Student: What is the target, and where does the binder sit on it?

Tutor: It is FliT from Chitinimonas taiwanensis. The site is a long, mostly helical surface, with hydrophobic patches among polar and charged side chains.

Student: Here is the target sequence: MAYRDLLLSTQELQTLARQEEWDALLEALPRQQAAQQAIEAAAPNLQQMPAEQREVLVDLLQQVEAANKETMTRIAAWRAEVATILDEIDSTRANAQRLHRAYGA

And this is the starting design, a minibinder of 70 residues: MSDEEEEEAAMRALEELEEEAARVVSEGDDDGDDDDEETRYKLMLVSLNLLQPEIALLRVSRREYKNVVQ

In silico complex, binder last:
Amino acid sequence: MAYRDLLLSTQELQTLARQEEWDALLEALPRQQAAQQAIEAAAPNLQQMPAEQREVLVDLLQQVEAANKETMTRIAAWRAEVATILDEIDSTRANAQRLHRAYGA
Amino acid sequence: MSDEEEEEAAMRALEELEEEAARVVSEGDDDGDDDDEETRYKLMLVSLNLLQPEIALLRVSRREYKNVVQ
Repeated sequence: MAYRDLLLSTQELQTLARQEEWDALLEALPRQQAAQQAIEAAAPNLQQMPAEQREVLVDLLQQVEAANKETMTRIAAWRAEVATILDEIDSTRANAQRLHRAYGA
Repeated sequence: MSDEEEEEAAMRALEELEEEAARVVSEGDDDGDDDDEETRYKLMLVSLNLLQPEIALLRVSRREYKNVVQ
């Protein structure tokens, strides 16, 4: 079922984000994107599904959303760490330039 | 496209998609009891669409990090 492929691929991204394997995560993206496109192309009619199938689907959708949100949260957290590192480097350069002007006449 | 332009475009996309999520919640019936499956499907798709600009930001940060740390 295309929804199971979507869940598995989304959980793979979540696992890679937990491990901070960002290059591997980027390599896994096309699989997850293909699963999403397959679902959108199928254009499922939820109103025509039996109630049991809808309940299973809703549970799957919740799991996909939760896994995806964790992935995005972890990406944002890592990006914030990078921003801190870059700010510290910029501050060090600015201080060195001020010291150079003060002493290098 | 420069990293700064790519980052700004991704931030705008994030804002637009978050506004779309709010509209989906608002349009999904205020009592939320008769079409929750379709609303949940739409919200799941918006959540997945949010991943794309987040990935764009990740790519920018990865390039900046490698340029500085390596």

How do they meet?

Tutor: The binder's second helix makes nearly all the contacts, running from the target's Arg54 past Asn68 to Trp78 and beyond. All structures and effects here come from computational prediction, so real binding may differ.

Student: What happens with E37F, L48S and L58A in the binder?

Tutor: Computed binding goes down sharply. Binder Leu48 rests against target Leu6, Gln36, Val64 and Asn68, whereas serine offers just a hydrogen bond to Asn68. Binder Ala58 loses target Trp22 and Ile75. Shrinking both leucines probably outweighs the new hydrophobic contacts of binder Phe37.

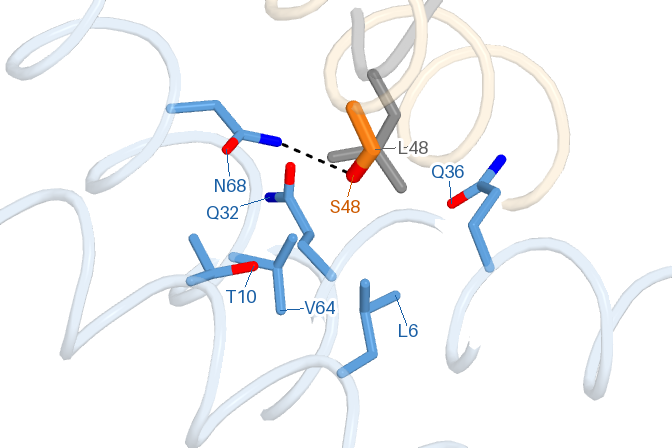
L48S, with the old side chain gray, the new one orange, and target residues including Leu6, Val64 and Asn68 blue. Only one of the repeated predictions is pictured each time, with dashes for its possible hydrogen bonds; the text goes by what most predictions agree on, which may be fewer bonds.

Student: And L50V, I55M and R62V?

Tutor: Computed binding goes down. Binder Val50 still meets target Met72, and Met55 adds target Leu25 and Ile75, but Val62 cannot keep arginine's salt bridge to target Asp23. That loss may contribute, as may binder Met44 losing target Leu6 and Val64.

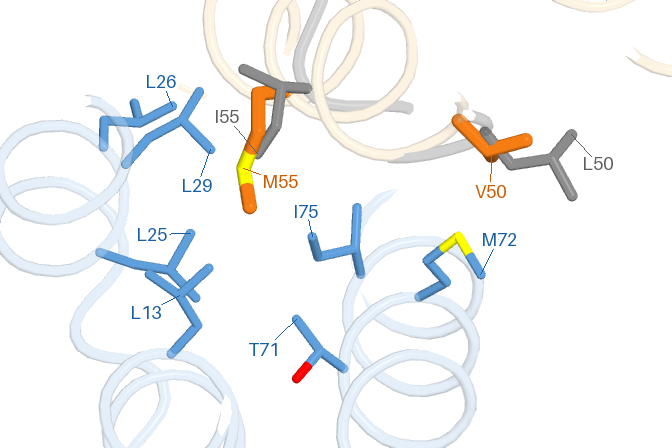
I55M and L50V near target Leu25, Leu26, Leu29 and Met72.

Student: How does the variant with L45I, S47I and L48T fare?

Tutor: Its computed binding falls a long way, and it has no reliable placement on the target, so there are no new contacts to read. All three replacements branch close to the backbone, which could strain the binder's helix.

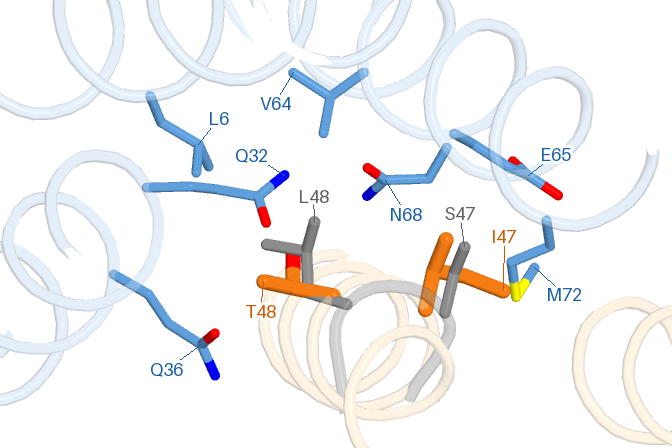
L48T and S47I beside target Gln36, Val64, Glu65 and Asn68.

Student: What about E38A, L51M and R59Y?

Tutor: They lower computed binding. Binder position 38 is peripheral either way, and Met51 adds target Asn68. However, binder Tyr59 only grazes target Leu26, where arginine lies against it, and binder Leu48 loses target Val64 and Asn68. Looser packing is a plausible cause.

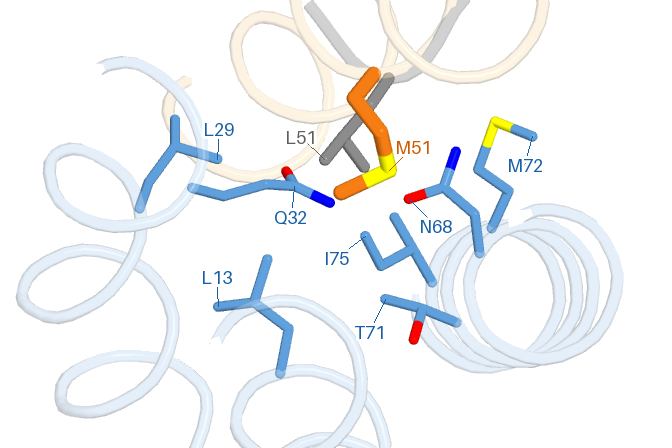
L51M with target Asn68, Thr71 and Met72.

Student: Suppose the mutations are M44F, S47L and R62A.

Tutor: Then computed binding drops steeply. Binder Phe44 keeps methionine's partners, but Leu47 gives up serine's hydrogen bonds to target Asn68, and Ala62 loses target Trp22 and Asp23. Either loss could matter, and this variant cannot separate them.

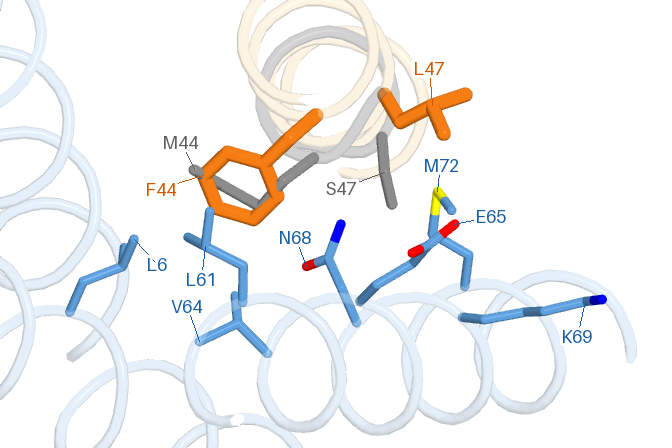
M44F and S47L facing target Leu6, Leu61, Val64 and Asn68.

Student: What do S47I, L48S, E54S and V68A do?

Tutor: They take computed binding far down. Binder Ile47 touches target Asn68 without hydrogen bonding, and Ser48 trades leucine's packing for a hydrogen bond to target Gln36. Binder Ser54 and Ala68 hardly reach the target. The shorter side chains seem to leave hydrophobic surface uncovered.

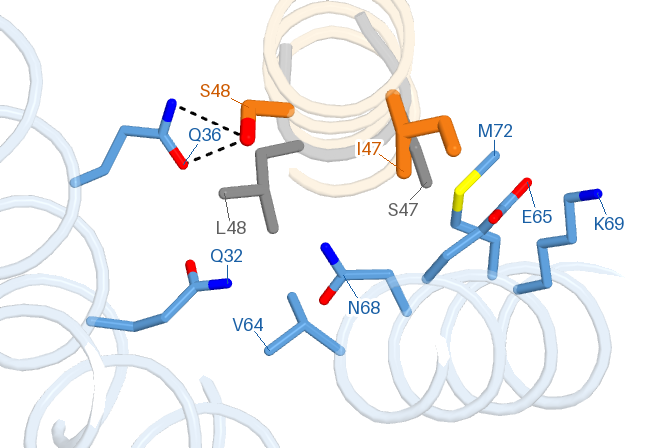
L48S and S47I among target Gln36, Val64, Glu65 and Asn68.

Student: And L48S alongside L51V, E54I and S61K?

Tutor: Computed binding is much lower, and the complex is too uncertain for contacts to explain why. Every variant so far that puts a small polar residue in place of binder Leu48 fares badly, suggesting that its hydrophobic bulk matters, though it never changes alone.

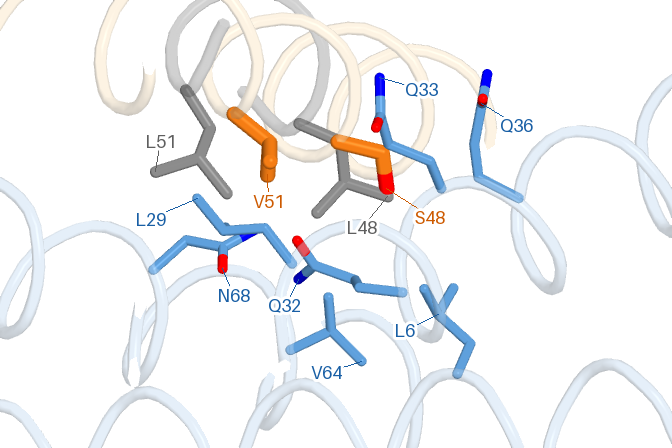
L48S and L51V near target Leu6, Leu29, Gln36 and Asn68.

Student: What comes of D36P, M44F and R62M?

Tutor: Computed binding goes up, making this the best design so far, and all three mutations carry forward. Binder Met62 gives up the salt bridge but lies against target Trp22, Asp23, Leu26 and Trp78, a largely nonpolar patch that should suit it. Binder Phe44 keeps target Leu61 and Val64 while exchanging Leu6 for Glu65. Binder Pro36 makes no lasting contact, though proline can favor the start of a helix. No single mutation can take the credit.

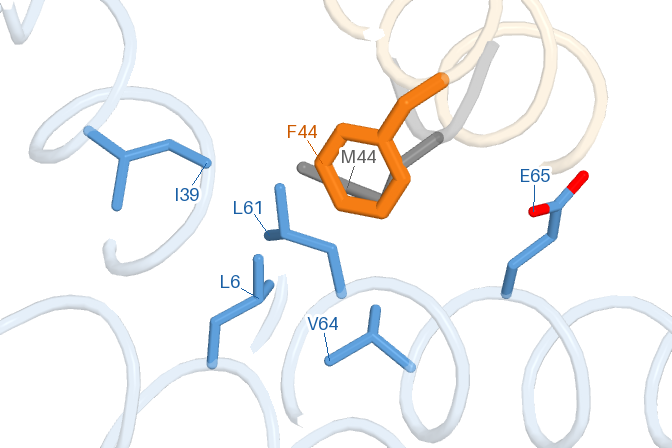
M44F beside target Leu6, Leu61, Val64 and Glu65.

Student: On that background, what about E37F, S47L, L50Q and E54S?

Tutor: Computed binding rises, and these four join the best design so far. Binder Phe37 replaces a salt bridge to target Arg54 with packing against Leu46, Arg54, Leu57 and Val58, while binder Asp35 takes over the bridge. Covering that hydrophobic patch while keeping a charge pair may explain the gain. Binder Leu47 retains the backbone hydrogen bond to target Asn68, and binder Gln50 and Ser54 still meet target Met72.

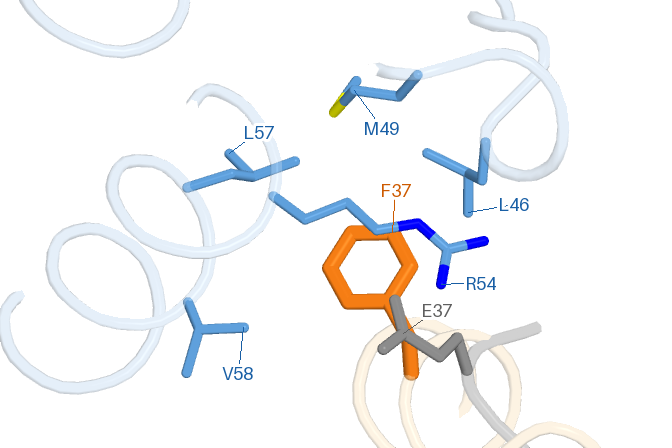
E37F with target Leu46, Arg54, Leu57 and Val58.

Student: How do F37Y, E38Y, L45N and Q50R compare with that design?

Tutor: Computed binding goes down a great deal, with no dependable arrangement left to inspect. Binder Tyr37 might push a hydroxyl into the hydrophobic patch, and Tyr38 might lose glutamate's hydrogen bond to target Gln47, but both ideas are conjecture.

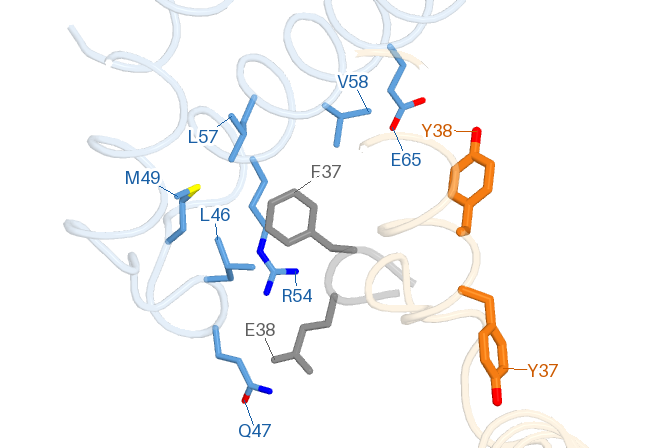
F37Y and E38Y laid onto the earlier design's pose, near target Leu46, Gln47 and Arg54.

Student: What is the result of A21K, S26K and L58A?

Tutor: A large fall in computed binding. Binder positions 21 and 26 have no stable hold on the target before or after. Binder Leu58 nestles against target Trp22, Ile75 and Trp78, while alanine reaches only Ile75. That is the likeliest cause, although the lysines could affect the binder's own fold.

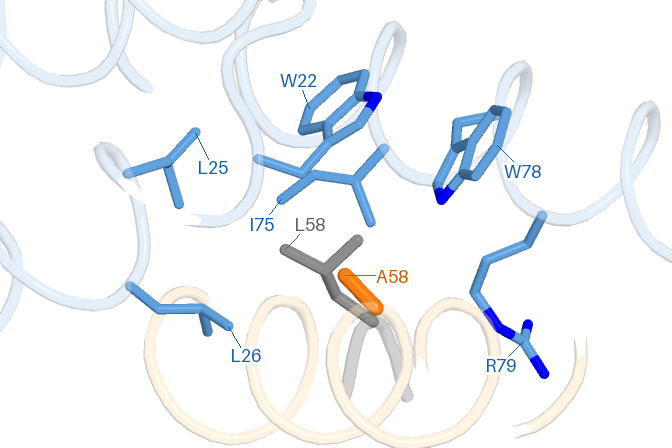
L58A among target Trp22, Ile75 and Trp78.

Student: And F37L, R40I, L47I and Q52H?

Tutor: Computed binding drops heavily. Binder Ile40 loses arginine's salt bridge to target Glu65 and occupies the patch that held binder Phe37. Binder Leu37 moves to target Leu46 and Gln47, Ile47 moves toward target Leu61, and His52 loses target Gln33. The helix appears to slide along the site.

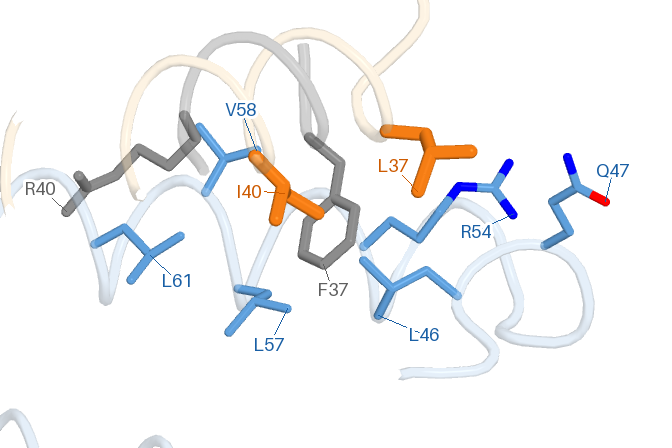
F37L and R40I, with the old binder laid onto the new pose, near target Leu46, Arg54 and Val58.

Student: Where do E7Q, L47E and L51M lead?

Tutor: To lower computed binding. Binder Gln7 loses the salt bridge to target Arg79. Binder Glu47 loses the backbone hydrogen bond to target Asn68 and sits against target Glu65, where like charges may repel. Closer packing of binder Met51 on target Asn68, Thr71 and Met72 apparently does not compensate.

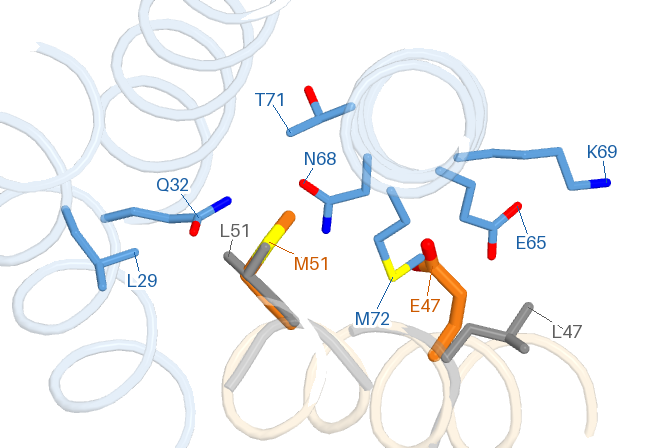
L51M and L47E beside target Glu65, Asn68, Thr71 and Met72.

Student: What happens with Q52H, I55F, L58E and V69I?

Tutor: Computed binding goes far down, and the prediction cannot place the binder with confidence. Judging only from the old contacts, binder Glu58 would bring a charge against target Trp22, Ile75 and Trp78, which is probably costly.

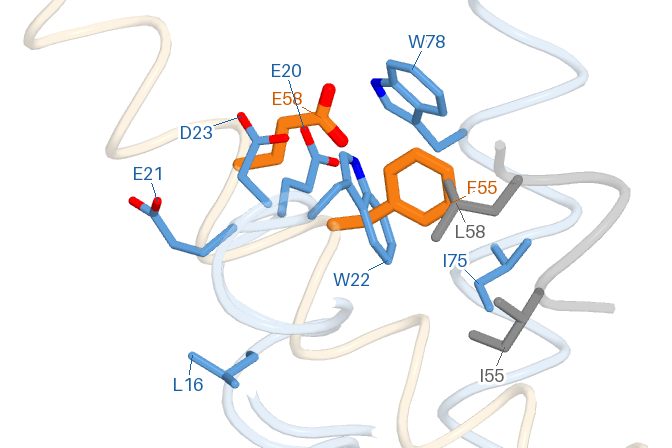
L58E and I55F laid onto the earlier design's pose, near target Trp22, Ile75 and Trp78.

Student: How about D3L, R40I and V68A?

Tutor: Computed binding falls sharply. Binder Ile40 again leaves target Glu65 for Arg54, Leu57 and Val58, and binder Phe37 loses the latter two. Binder Ala68 swaps packing on target Leu86 and Ile89 for a backbone hydrogen bond to Arg93, while binder Leu3 finds no steady partner. Isoleucine at position 40 seems to compete for its neighbor's patch.

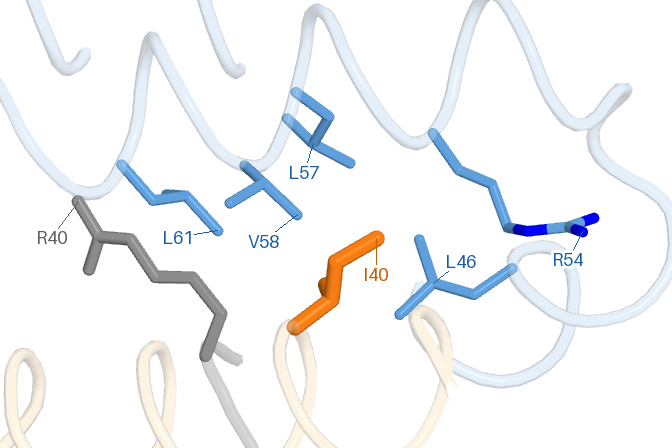
R40I, with the old binder laid onto the new pose, near target Arg54, Leu57 and Val58.

Student: And the variant with E38L, L48S and L58W?

Tutor: It shows a large drop in computed binding, without a trustworthy structure to explain it. It removes binder Leu48 again, and tryptophan may be too bulky for the space that binder Leu58 fills.

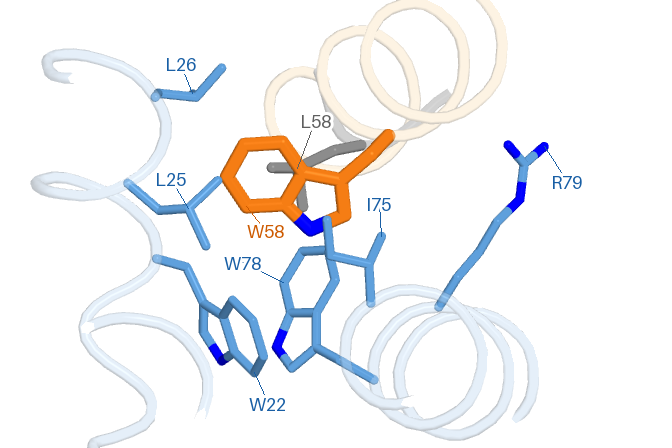
L58W with target Trp22, Leu26, Ile75 and Trp78.

Student: What do F37E, R40K and Q52H do?

Tutor: They bring computed binding down. Binder Glu37 regains its salt bridge to target Arg54, but gives up the hydrophobic patch and lies near the like charge of target Glu55. Binder Lys40 touches target Val58 instead of pairing with Glu65, and binder His52 only brushes target Gln33. Each may contribute.

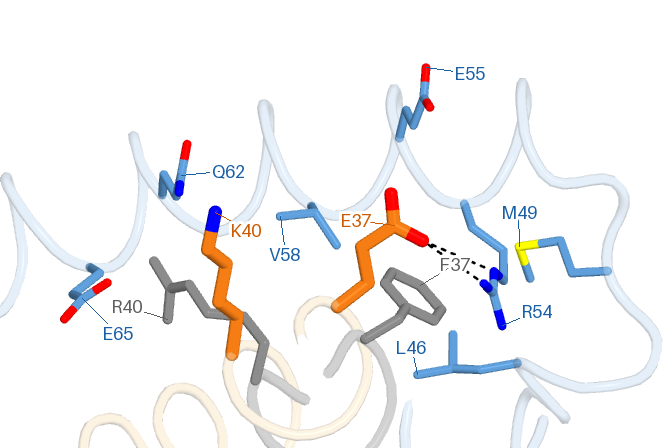
F37E and R40K near target Arg54, Glu55, Val58 and Glu65.

Student: Which design is best overall?

Tutor: The one carrying D36P, E37F, M44F, S47L, L50Q, E54S and R62M. Its computed binding is above that of the starting design, and its interface is predicted with confidence.

Its sequence is: MSDEEEEEAAMRALEELEEEAARVVSEGDDDGDDDPFETRYKLFLVLLNQLQPSIALLRVSMREYKNVVQ

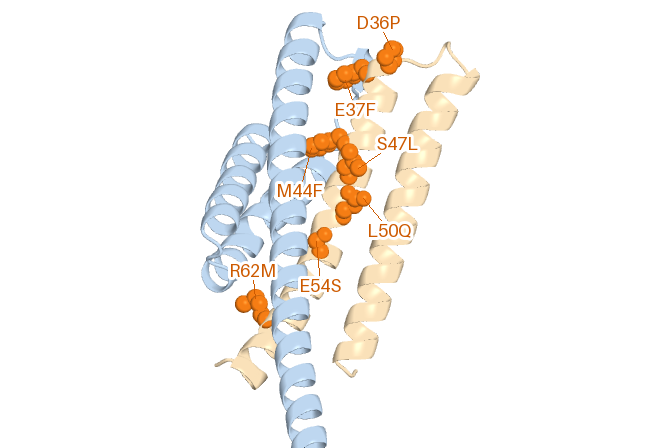
The whole final complex, with the target pale blue, the binder pale orange, and side chains that differ from the start as orange spheres.

Student: So what does this target want from a binder?

Tutor: The predictions favor a long helix with well-fitted hydrophobic side chains, though the mutations come in groups, so each position's role is inferred. The best-supported anchors are binder Leu48, against target Leu6, Gln36 and Asn68, and binder Leu58, against target Trp22, Ile75 and Trp78. The favored design also has phenylalanine at 37 for the patch around target Leu57, phenylalanine at 44 over target Leu61 and Val64, and methionine at 62 beside the target's tryptophans.

Around these, the predictions favor keeping polar partners: binder Glu7 with target Arg79, binder Arg40 with target Glu65, and binder Gln52 with target Gln33. They disfavor small polar residues at binder position 48, a tiny, charged or very bulky residue at 58, negative charge at 37 or 47, and isoleucine at 40, which appears to pull the helix out of register.